The target was an arylamine N-acyltransferase from Streptomyces. Its site was a stretch of strands with exposed hydrophobic side chains, bordered by loops and a helix carrying polar and charged residues.

Target sequence: MQSHRPPRDPYWDRIGYHGPLEPTLDVLREICRKHVLEVPFEALEGPEGIRPVIDRAGVYDKIVTRHGGGFCLQANGLLSHHLREIGFDVTVLAAHIWVPHREYFSKGGDHLIMLVRLDGREWLVDASYTHLVYVDPIELVPGEQRQDGWVYRVRAEDGWYVVQRRGEREWLPLYRFVPEAHTVEDFEESVAFHLDGETVSETTRTLMCSRGIRGGKVSLVNNVLTIAEHGTVTTRQVRDARDCAQIMARIFRGHRGLAERGLRIWERMREDREAAGSAPRPTAAQGA

Starting design, a 93-residue helical minibinder: GKRRMRKVVEWAARQIEAFDAADILAAFDERFADADDDVDIDDVNDFLDDVAEAVAERRRRNGLETEDSLSAAELKIHARDYILVYMLGLHNN

In silico complex, binder last:
Amino acid sequence: MQSHRPPRDPYWDRIGYHGPLEPTLDVLREICRKHVLEVPFEALEGPEGIRPVIDRAGVYDKIVTRHGGGFCLQANGLLSHHLREIGFDVTVLAAHIWVPHREYFSKGGDHLIMLVRLDGREWLVDASYTHLVYVDPIELVPGEQRQDGWVYRVRAEDGWYVVQRRGEREWLPLYRFVPEAHTVEDFEESVAFHLDGETVSETTRTLMCSRGIRGGKVSLVNNVLTIAEHGTVTTRQVRDARDCAQIMARIFRGHRGLAERGLRIWERMREDREAAGSAPRPTAAQGA
Amino acid sequence: GKRRMRKVVEWAARQIEAFDAADILAAFDERFADADDDVDIDDVNDFLDDVAEAVAERRRRNGLETEDSLSAAELKIHARDYILVYMLGLHNN
């Protein structure tokens, strides 16, 4: 009997998805694209000295109720819950991040991604990562998979699956994983990793936010604006506070509060860097 | 390792000032000529402190320090930001 349907979860309106709620590949692809385009990545809580929460209710409030964004544990965690609610067979995986300056994959599985089983095939889903990553699900099979001017592949190596993106000169590792099921709660210990940024030698918290666009993303990392589109990447310095405000308005489109927080963090960072730059420096005659 | 750190430094230098990338790399190679493969990001940051001043001095001699010339401190900060961007995979190199 189907004379009444419960109201659709507000999450679907939050990402602008109005299609059927059924576990098909076309639906999965559309949900992933809508999520990436509508939910900005942001890790503003770190620079603000706030420990982020990753529990379901807290993340739902942040992203859905208050129309905000989040970092990978928040946004991918939220997506995993909602995909399961409409009947997708979702396994949460713990991915180990490639750390290029140390030439290893992180010791902990600190990045939350999903494996979706559908009609005897297996698909990787990742809608919130700081790196340039696939937007459409990629199949867990060998060979090159092209989307939006980018090329990805998955390699099986010594019991691991290694996900890679093609750069101009080489394949760039993104992360690796073993196909073992996890829960979102398993990542509570990983929150410190995301705050401290072991991938960076500086102990200072990083300003980091981005927005998905067609064929790529717009990212602000400290003072560097990066625009990735259809296989090309450009970078530039933020010019001044007015420029930063425009960048923040673009990344946090429709959320003045997040844009103001981002600008405030950027201004604090600039003030701190100016104060440090005015400290006396040793003369050249002061050898060791 | 040293080879990977050299790639990171090369990419960052190209983002800041393509004209000076070769000079930065030559200084890197001289600084770490006797190092084994234990060059890490802390070694790179120390290296950048010295090279940023040398690059700034070179720019002054060549008349490039007009209204938008970078100081040694600014060059270090920009280099570290671009290294971070590289380490976050926000590049197509």

Structures and outcomes alike were computed, with designs compared by a predicted interface score, and nothing was measured. At the start, the binder's fourth helix lay across the strands, and the loop after it reached toward target Arg165.

Trial 1 made V85E in the fourth helix, where the valine had rested against target Val224. The variant was far inferior to the starting design by the score and could not be placed on the target with confidence. The likely reason was the cost of burying a carboxylate against a hydrophobic side chain.

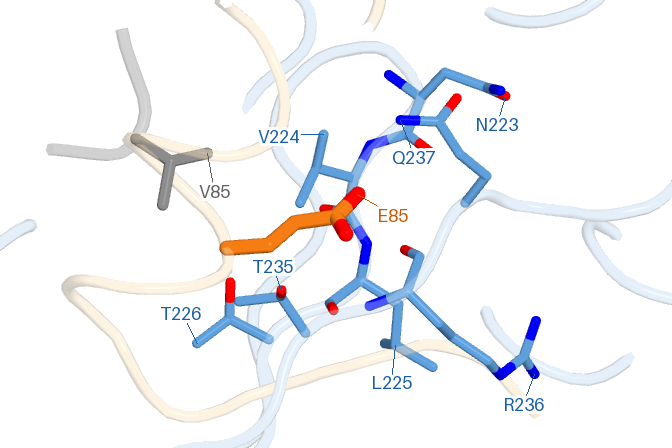
V85E overlaid on the earlier pose near target Val224 and Thr226, with the old side chain gray, the new one orange and target residues blue. In every panel, a dashed line is a polar contact in that particular model; the text counts only contacts that most of the models share.

Trial 2 combined R14E+L90I. Binder Arg14, in the first helix, had no regular target partner, while Leu90, in the terminal loop, touched target His131, Ser219 and Thr226. By the score, the pair was far inferior, and no reliable pose emerged. Isoleucine branches closer to the backbone and may have fitted poorly, though the charge reversal could also have contributed.

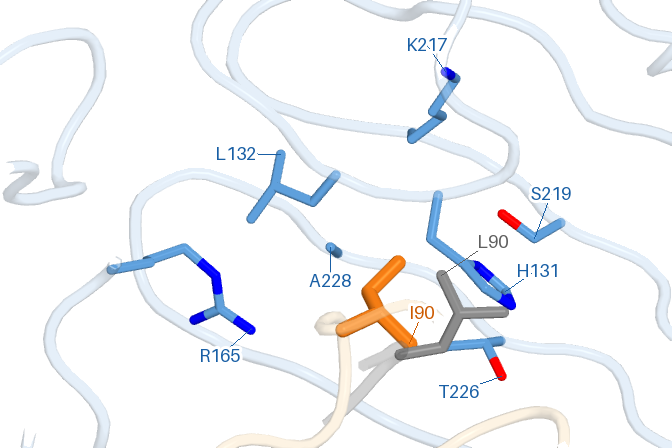
L90I with target His131, Ser219 and Thr226.

Trial 3 introduced Y86N+N92Y. Binder Tyr86, in the fourth helix, made no lasting contact. In the terminal loop, Asn92 hydrogen-bonded to target Arg165 and the backbones of Glu168 and Gly231, and lay against Val233. The result was far inferior by the score, with its placement uncertain. A bulky ring probably could not reproduce the small amide's bonds, although neither edit was tested alone.

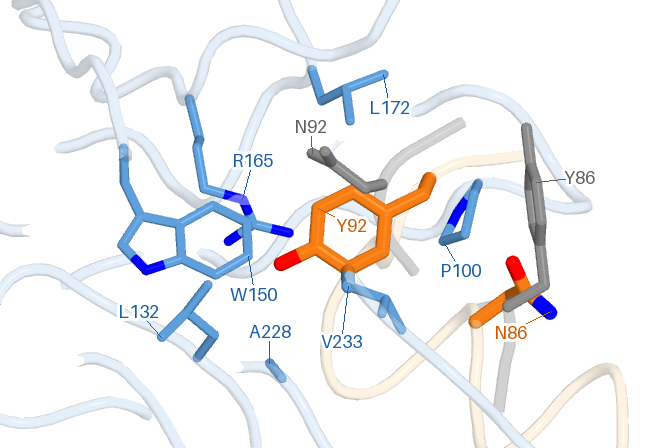
Y86N+N92Y with target Pro100, Trp150, Arg165 and Val233.

In trial 4, R80H+L90F replaced a fourth-helix arginine salt-bridged to target Glu202 and the leucine beside target His131. This design was far inferior by the score and lacked a dependable pose. Histidine, shorter and mostly neutral, may have lost the salt bridge, and phenylalanine may have crowded the leucine's space.

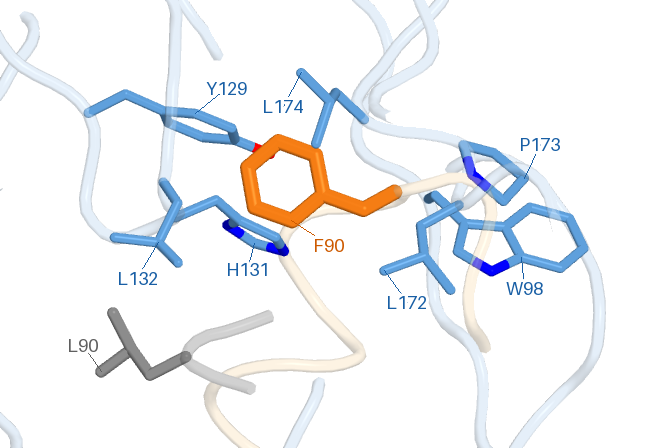
L90F overlaid on the earlier pose, with target His131, Leu132 and Leu172.

Trial 5 tested Y82N+N92L. Binder Tyr82, in the fourth helix, only grazed target Thr235, whereas Asn92 bonded to target Arg165 and nearby backbone. The variant proved far inferior by the score, and its contacts could not be assigned. Leucine is close to asparagine in size but has no side-chain hydrogen-bonding groups, which plausibly accounted for part of the loss.

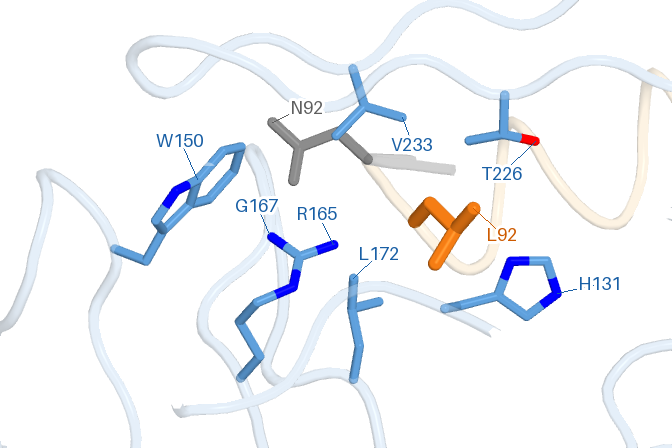
N92L with target Trp150, Arg165 and Val233.

Trial 6, R80Y+Y82D, changed the arginine paired with target Glu202 and the tyrosine that brushed target Thr235. It came out far inferior by the score, without a trustworthy pose. Removing a positive charge and adding a negative one may have made the fourth helix a poorer match for the surface around that glutamate.

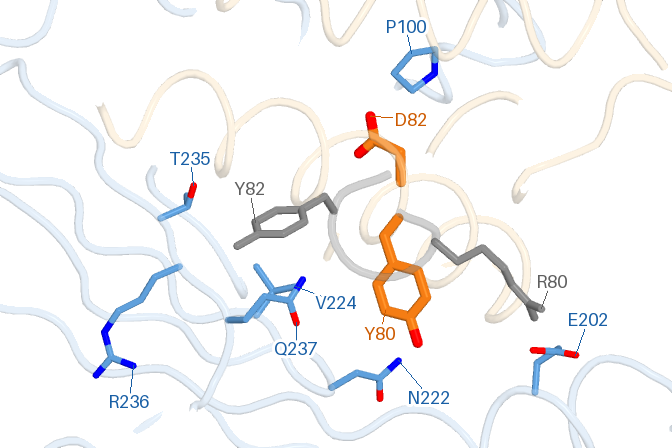
R80Y+Y82D with target Glu202, Val224 and Thr235.

Trial 7 paired Q15E+N92Q. Binder Gln15, in the first helix, had no consistent contact, and Asn92 linked the terminal loop to target Arg165, Glu168 and Gly231. The pair was far inferior by the score, and no clear binding position was predicted. Glutamine's extra methylene might have pushed the amide out of register, but the new charge at binder position 15 was another possible cause.

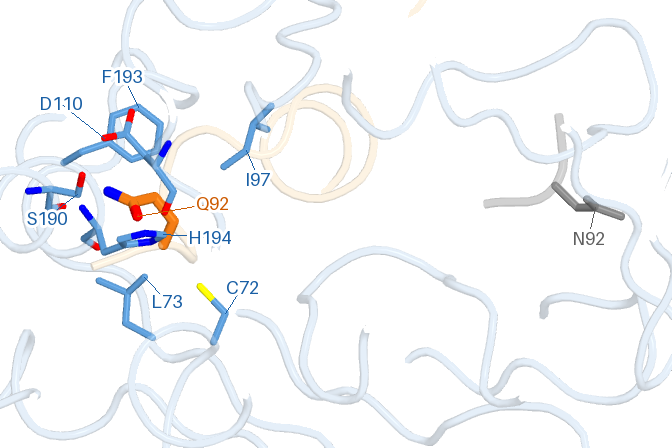
N92Q overlaid on the earlier pose, with target Cys72, Phe193 and His194.

Trial 8 made R4H+Q15E in the first helix, where Arg4 formed a salt bridge with target Glu170 and Gln15 had no steady partner. By the score it was far inferior, leaving the pose unresolved. Losing the salt bridge could have mattered, as could Q15E, which this variant shared with the preceding one.

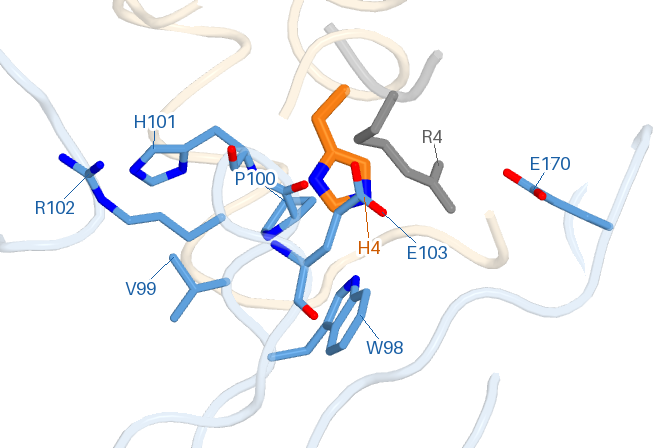
R4H overlaid on the earlier pose, near target His101, Glu103 and Glu170.

Trial 9 applied H78K+D81Y to the fourth helix. Binder His78 hydrogen-bonded to target Gln237, while Asp81 bonded to target Asn222 and formed a salt bridge with Arg273. The design was far inferior by the score and had no credible placement. Removing the acid and adding a lysine probably suited the neighborhood of the target's arginine poorly.

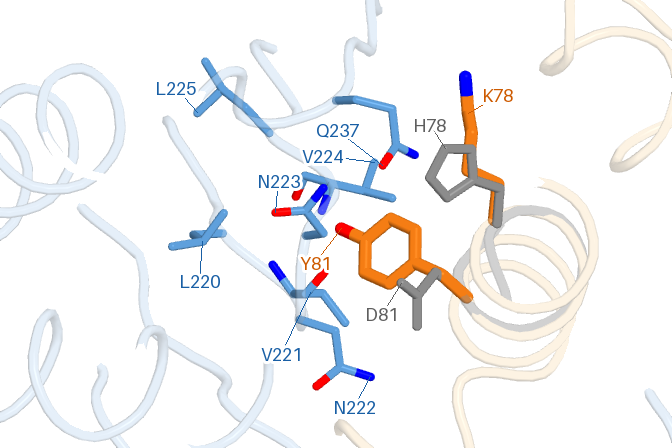
H78K+D81Y overlaid on the earlier pose, with target Asn222, Val224 and Gln237.

Trial 10 made A33E+N45V. Neither binder Ala33, in a loop, nor Asn45, in the third helix, had a steady target contact. The variant was far superior by the score and became the running best, so both edits were carried forward.

The pose shifted, and binder Val45 settled against Arg281 and Pro282 in the target's C-terminal tail, while binder Glu33 had no regular partner. Binder Arg3 and Lys7 gained salt bridges to target Glu103, and binder Arg4 met target Arg102. The binder lost its salt bridges from Arg4 to target Glu170 and from Arg80 to target Glu202, along with Gly1's backbone bond to target Glu103. Valine plausibly offered a nonpolar surface for the proline ring and the arginine's aliphatic stem, but its share could not be separated from that of A33E.

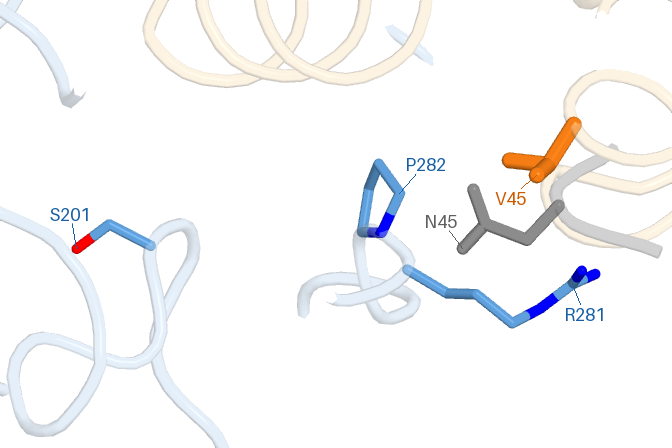
N45V with target Ser201, Arg281 and Pro282.

Trial 11 made I77N in the fourth helix, where the isoleucine now touched target Arg273, Ser278 and Ala279. This was superior by the score, and the edit joined the running best. Binder Asn77 stayed against target Ser278 and Ala279 and hydrogen-bonded to the latter's backbone, while binder Arg80 gained a bond to target Ser278. An amide probably suited the tail's exposed backbone better than a hydrocarbon did.

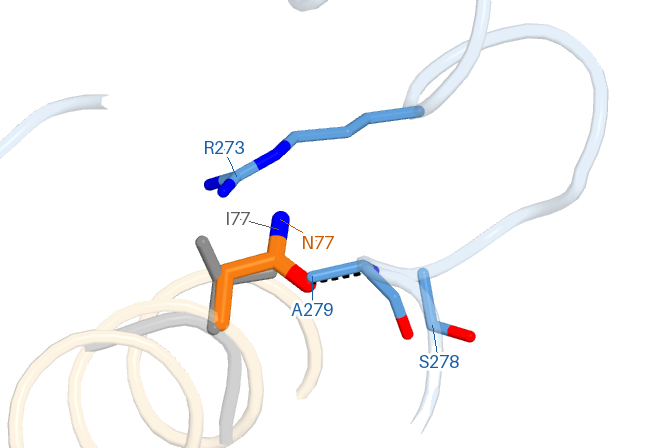
I77N with target Arg273, Ser278 and Ala279.

Trial 12 tested D49A+L90R. Binder Asp49, in the third helix, had only marginal contact with target Arg281, and binder Leu90 leaned on target His131. Against the running best, the pair was far inferior by the score and yielded no reliable pose. A long, charged side chain may have been hard to accommodate in the leucine's place, though the lost acid could also have mattered.

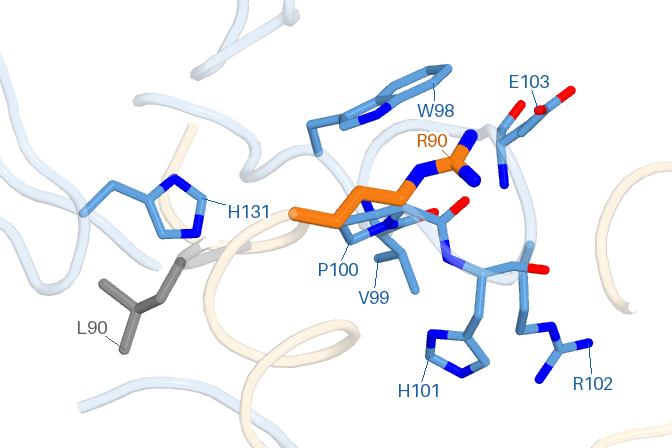
L90R overlaid on the earlier pose, with target Pro100, His101 and His131.

Trial 13 combined L84R+N93F. Binder Leu84, in the fourth helix, sat on target Val221, and the binder's terminal Asn93 made backbone-to-backbone bonds with target Glu168, Arg169 and Glu170. The outcome was inferior by the score. Binder Arg84 formed a salt bridge with target Glu202, while Phe93 lay among target His131, Leu132, Thr226, Ala228 and Val233, its backbone bonding to Arg165. Neighboring contacts rearranged, and the links from binder Lys7 to target Glu170 and binder His78 to target Gln237 disappeared. The new interactions apparently did not repay those displaced.

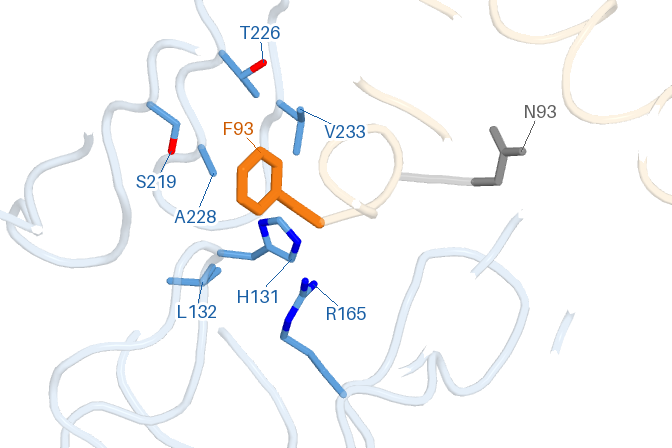
N93F with the old binder overlaid on the new pose, among target His131, Leu132, Thr226 and Val233.

Trial 14 placed G89N+N92A in the terminal loop. Binder Gly89 skimmed target Pro100 and His131, while Asn92 bonded to target Arg165 and Glu168 and touched Val233. By the score this was far inferior, and the binder's position was uncertain. Alanine could not supply the amide's hydrogen bond, and replacing glycine may also have restricted the turn out of the helix.

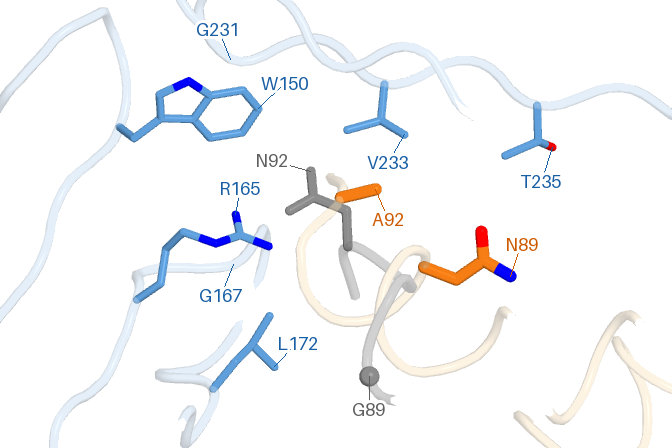
G89N+N92A with target Arg165, Gly231 and Val233.

Trial 15, D46N+H78F, changed a third-helix aspartate salt-bridged to target Arg281 and the histidine that touched and hydrogen-bonded to target Gln237. It was about level with the running best by the score and was not kept. Binder Asn46 hydrogen-bonded to the same arginine, and Phe78 still lay against the glutamine. Binder Tyr82 lost contact with target Gln237, while gains included a bond from binder Asp81 to target Asn222. These exchanges may have roughly cancelled.

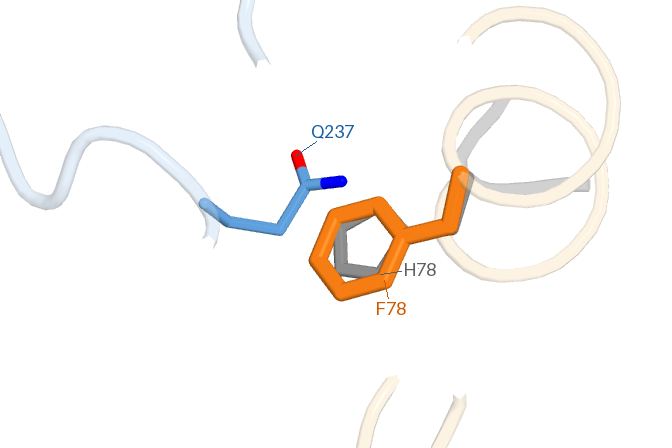
H78F with target Gln237.

Trial 16 made D42L+L88Y. Binder Asp42, in the third helix, held target Arg281 through a salt bridge and a backbone hydrogen bond. In the fourth helix, Leu88 touched target Met208 and Val221, its backbone bonding to His131. The variant was comparable by the score, and the running best stood. Binder Leu42 only grazed target Arg281 and Pro282, while Tyr88 reached target Thr130, Thr206 and Met208. Again binder Asp81 gained target Asn222 as a partner and binder Tyr82 lost target Gln237. The ring's packing may have offset the lost bonds.

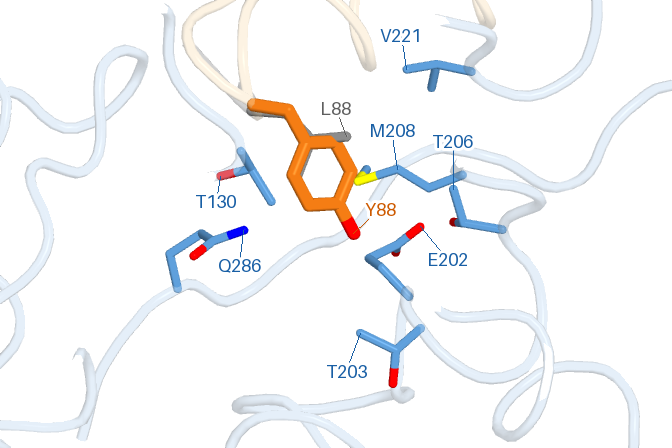
L88Y with target Thr130, Thr206, Met208 and Val221.

The best design overall came from trial 11 and carried A33E+N45V+I77N. It was far superior to the start by the score, with a confidently predicted interface.

Final sequence: GKRRMRKVVEWAARQIEAFDAADILAAFDERFEDADDDVDIDDVVDFLDDVAEAVAERRRRNGLETEDSLSAAELKNHARDYILVYMLGLHNN

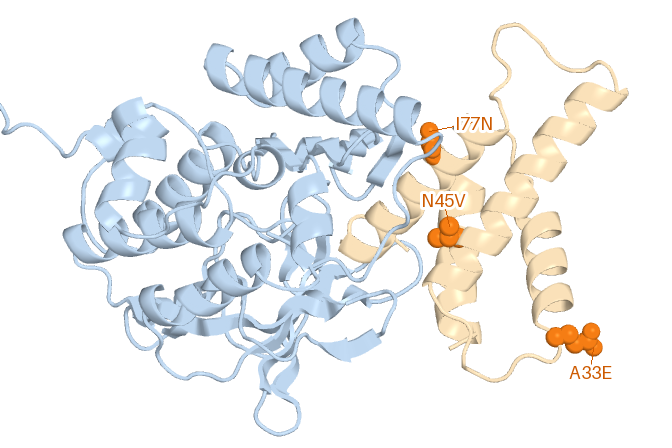
The whole final complex, with the target pale blue, the binder pale orange and the side chains of A33E+N45V+I77N as orange spheres.

The predictions favored a hydrophobic face on the fourth helix, with binder Leu84, Val85 and Leu88 covering target Met208, Val221 and Val224. Around it, the best design matched charges, pairing binder Lys7 with target Glu103 and Glu170, binder Asp81 with target Arg273, and binder Asp42 and Asp46 with target Arg281. The predictions also favored engaging the target's tail through an amide at binder position 77 and, probably, a small nonpolar side chain at 45. Binder positions 42, 46, 78 and 88 tolerated the paired replacements tried.

In the binder's terminal loop, the preferred residues were leucine at 90, against target His131, and asparagine at 92, bonded to target Arg165. Every variant altering either was far inferior by the score, although each carried a second edit. The clearest thing to avoid for predicted binding was an acid at binder position 85, followed, on the weaker evidence of paired edits, by arginine at 84 or 90 and any replacement of the short amide at 92.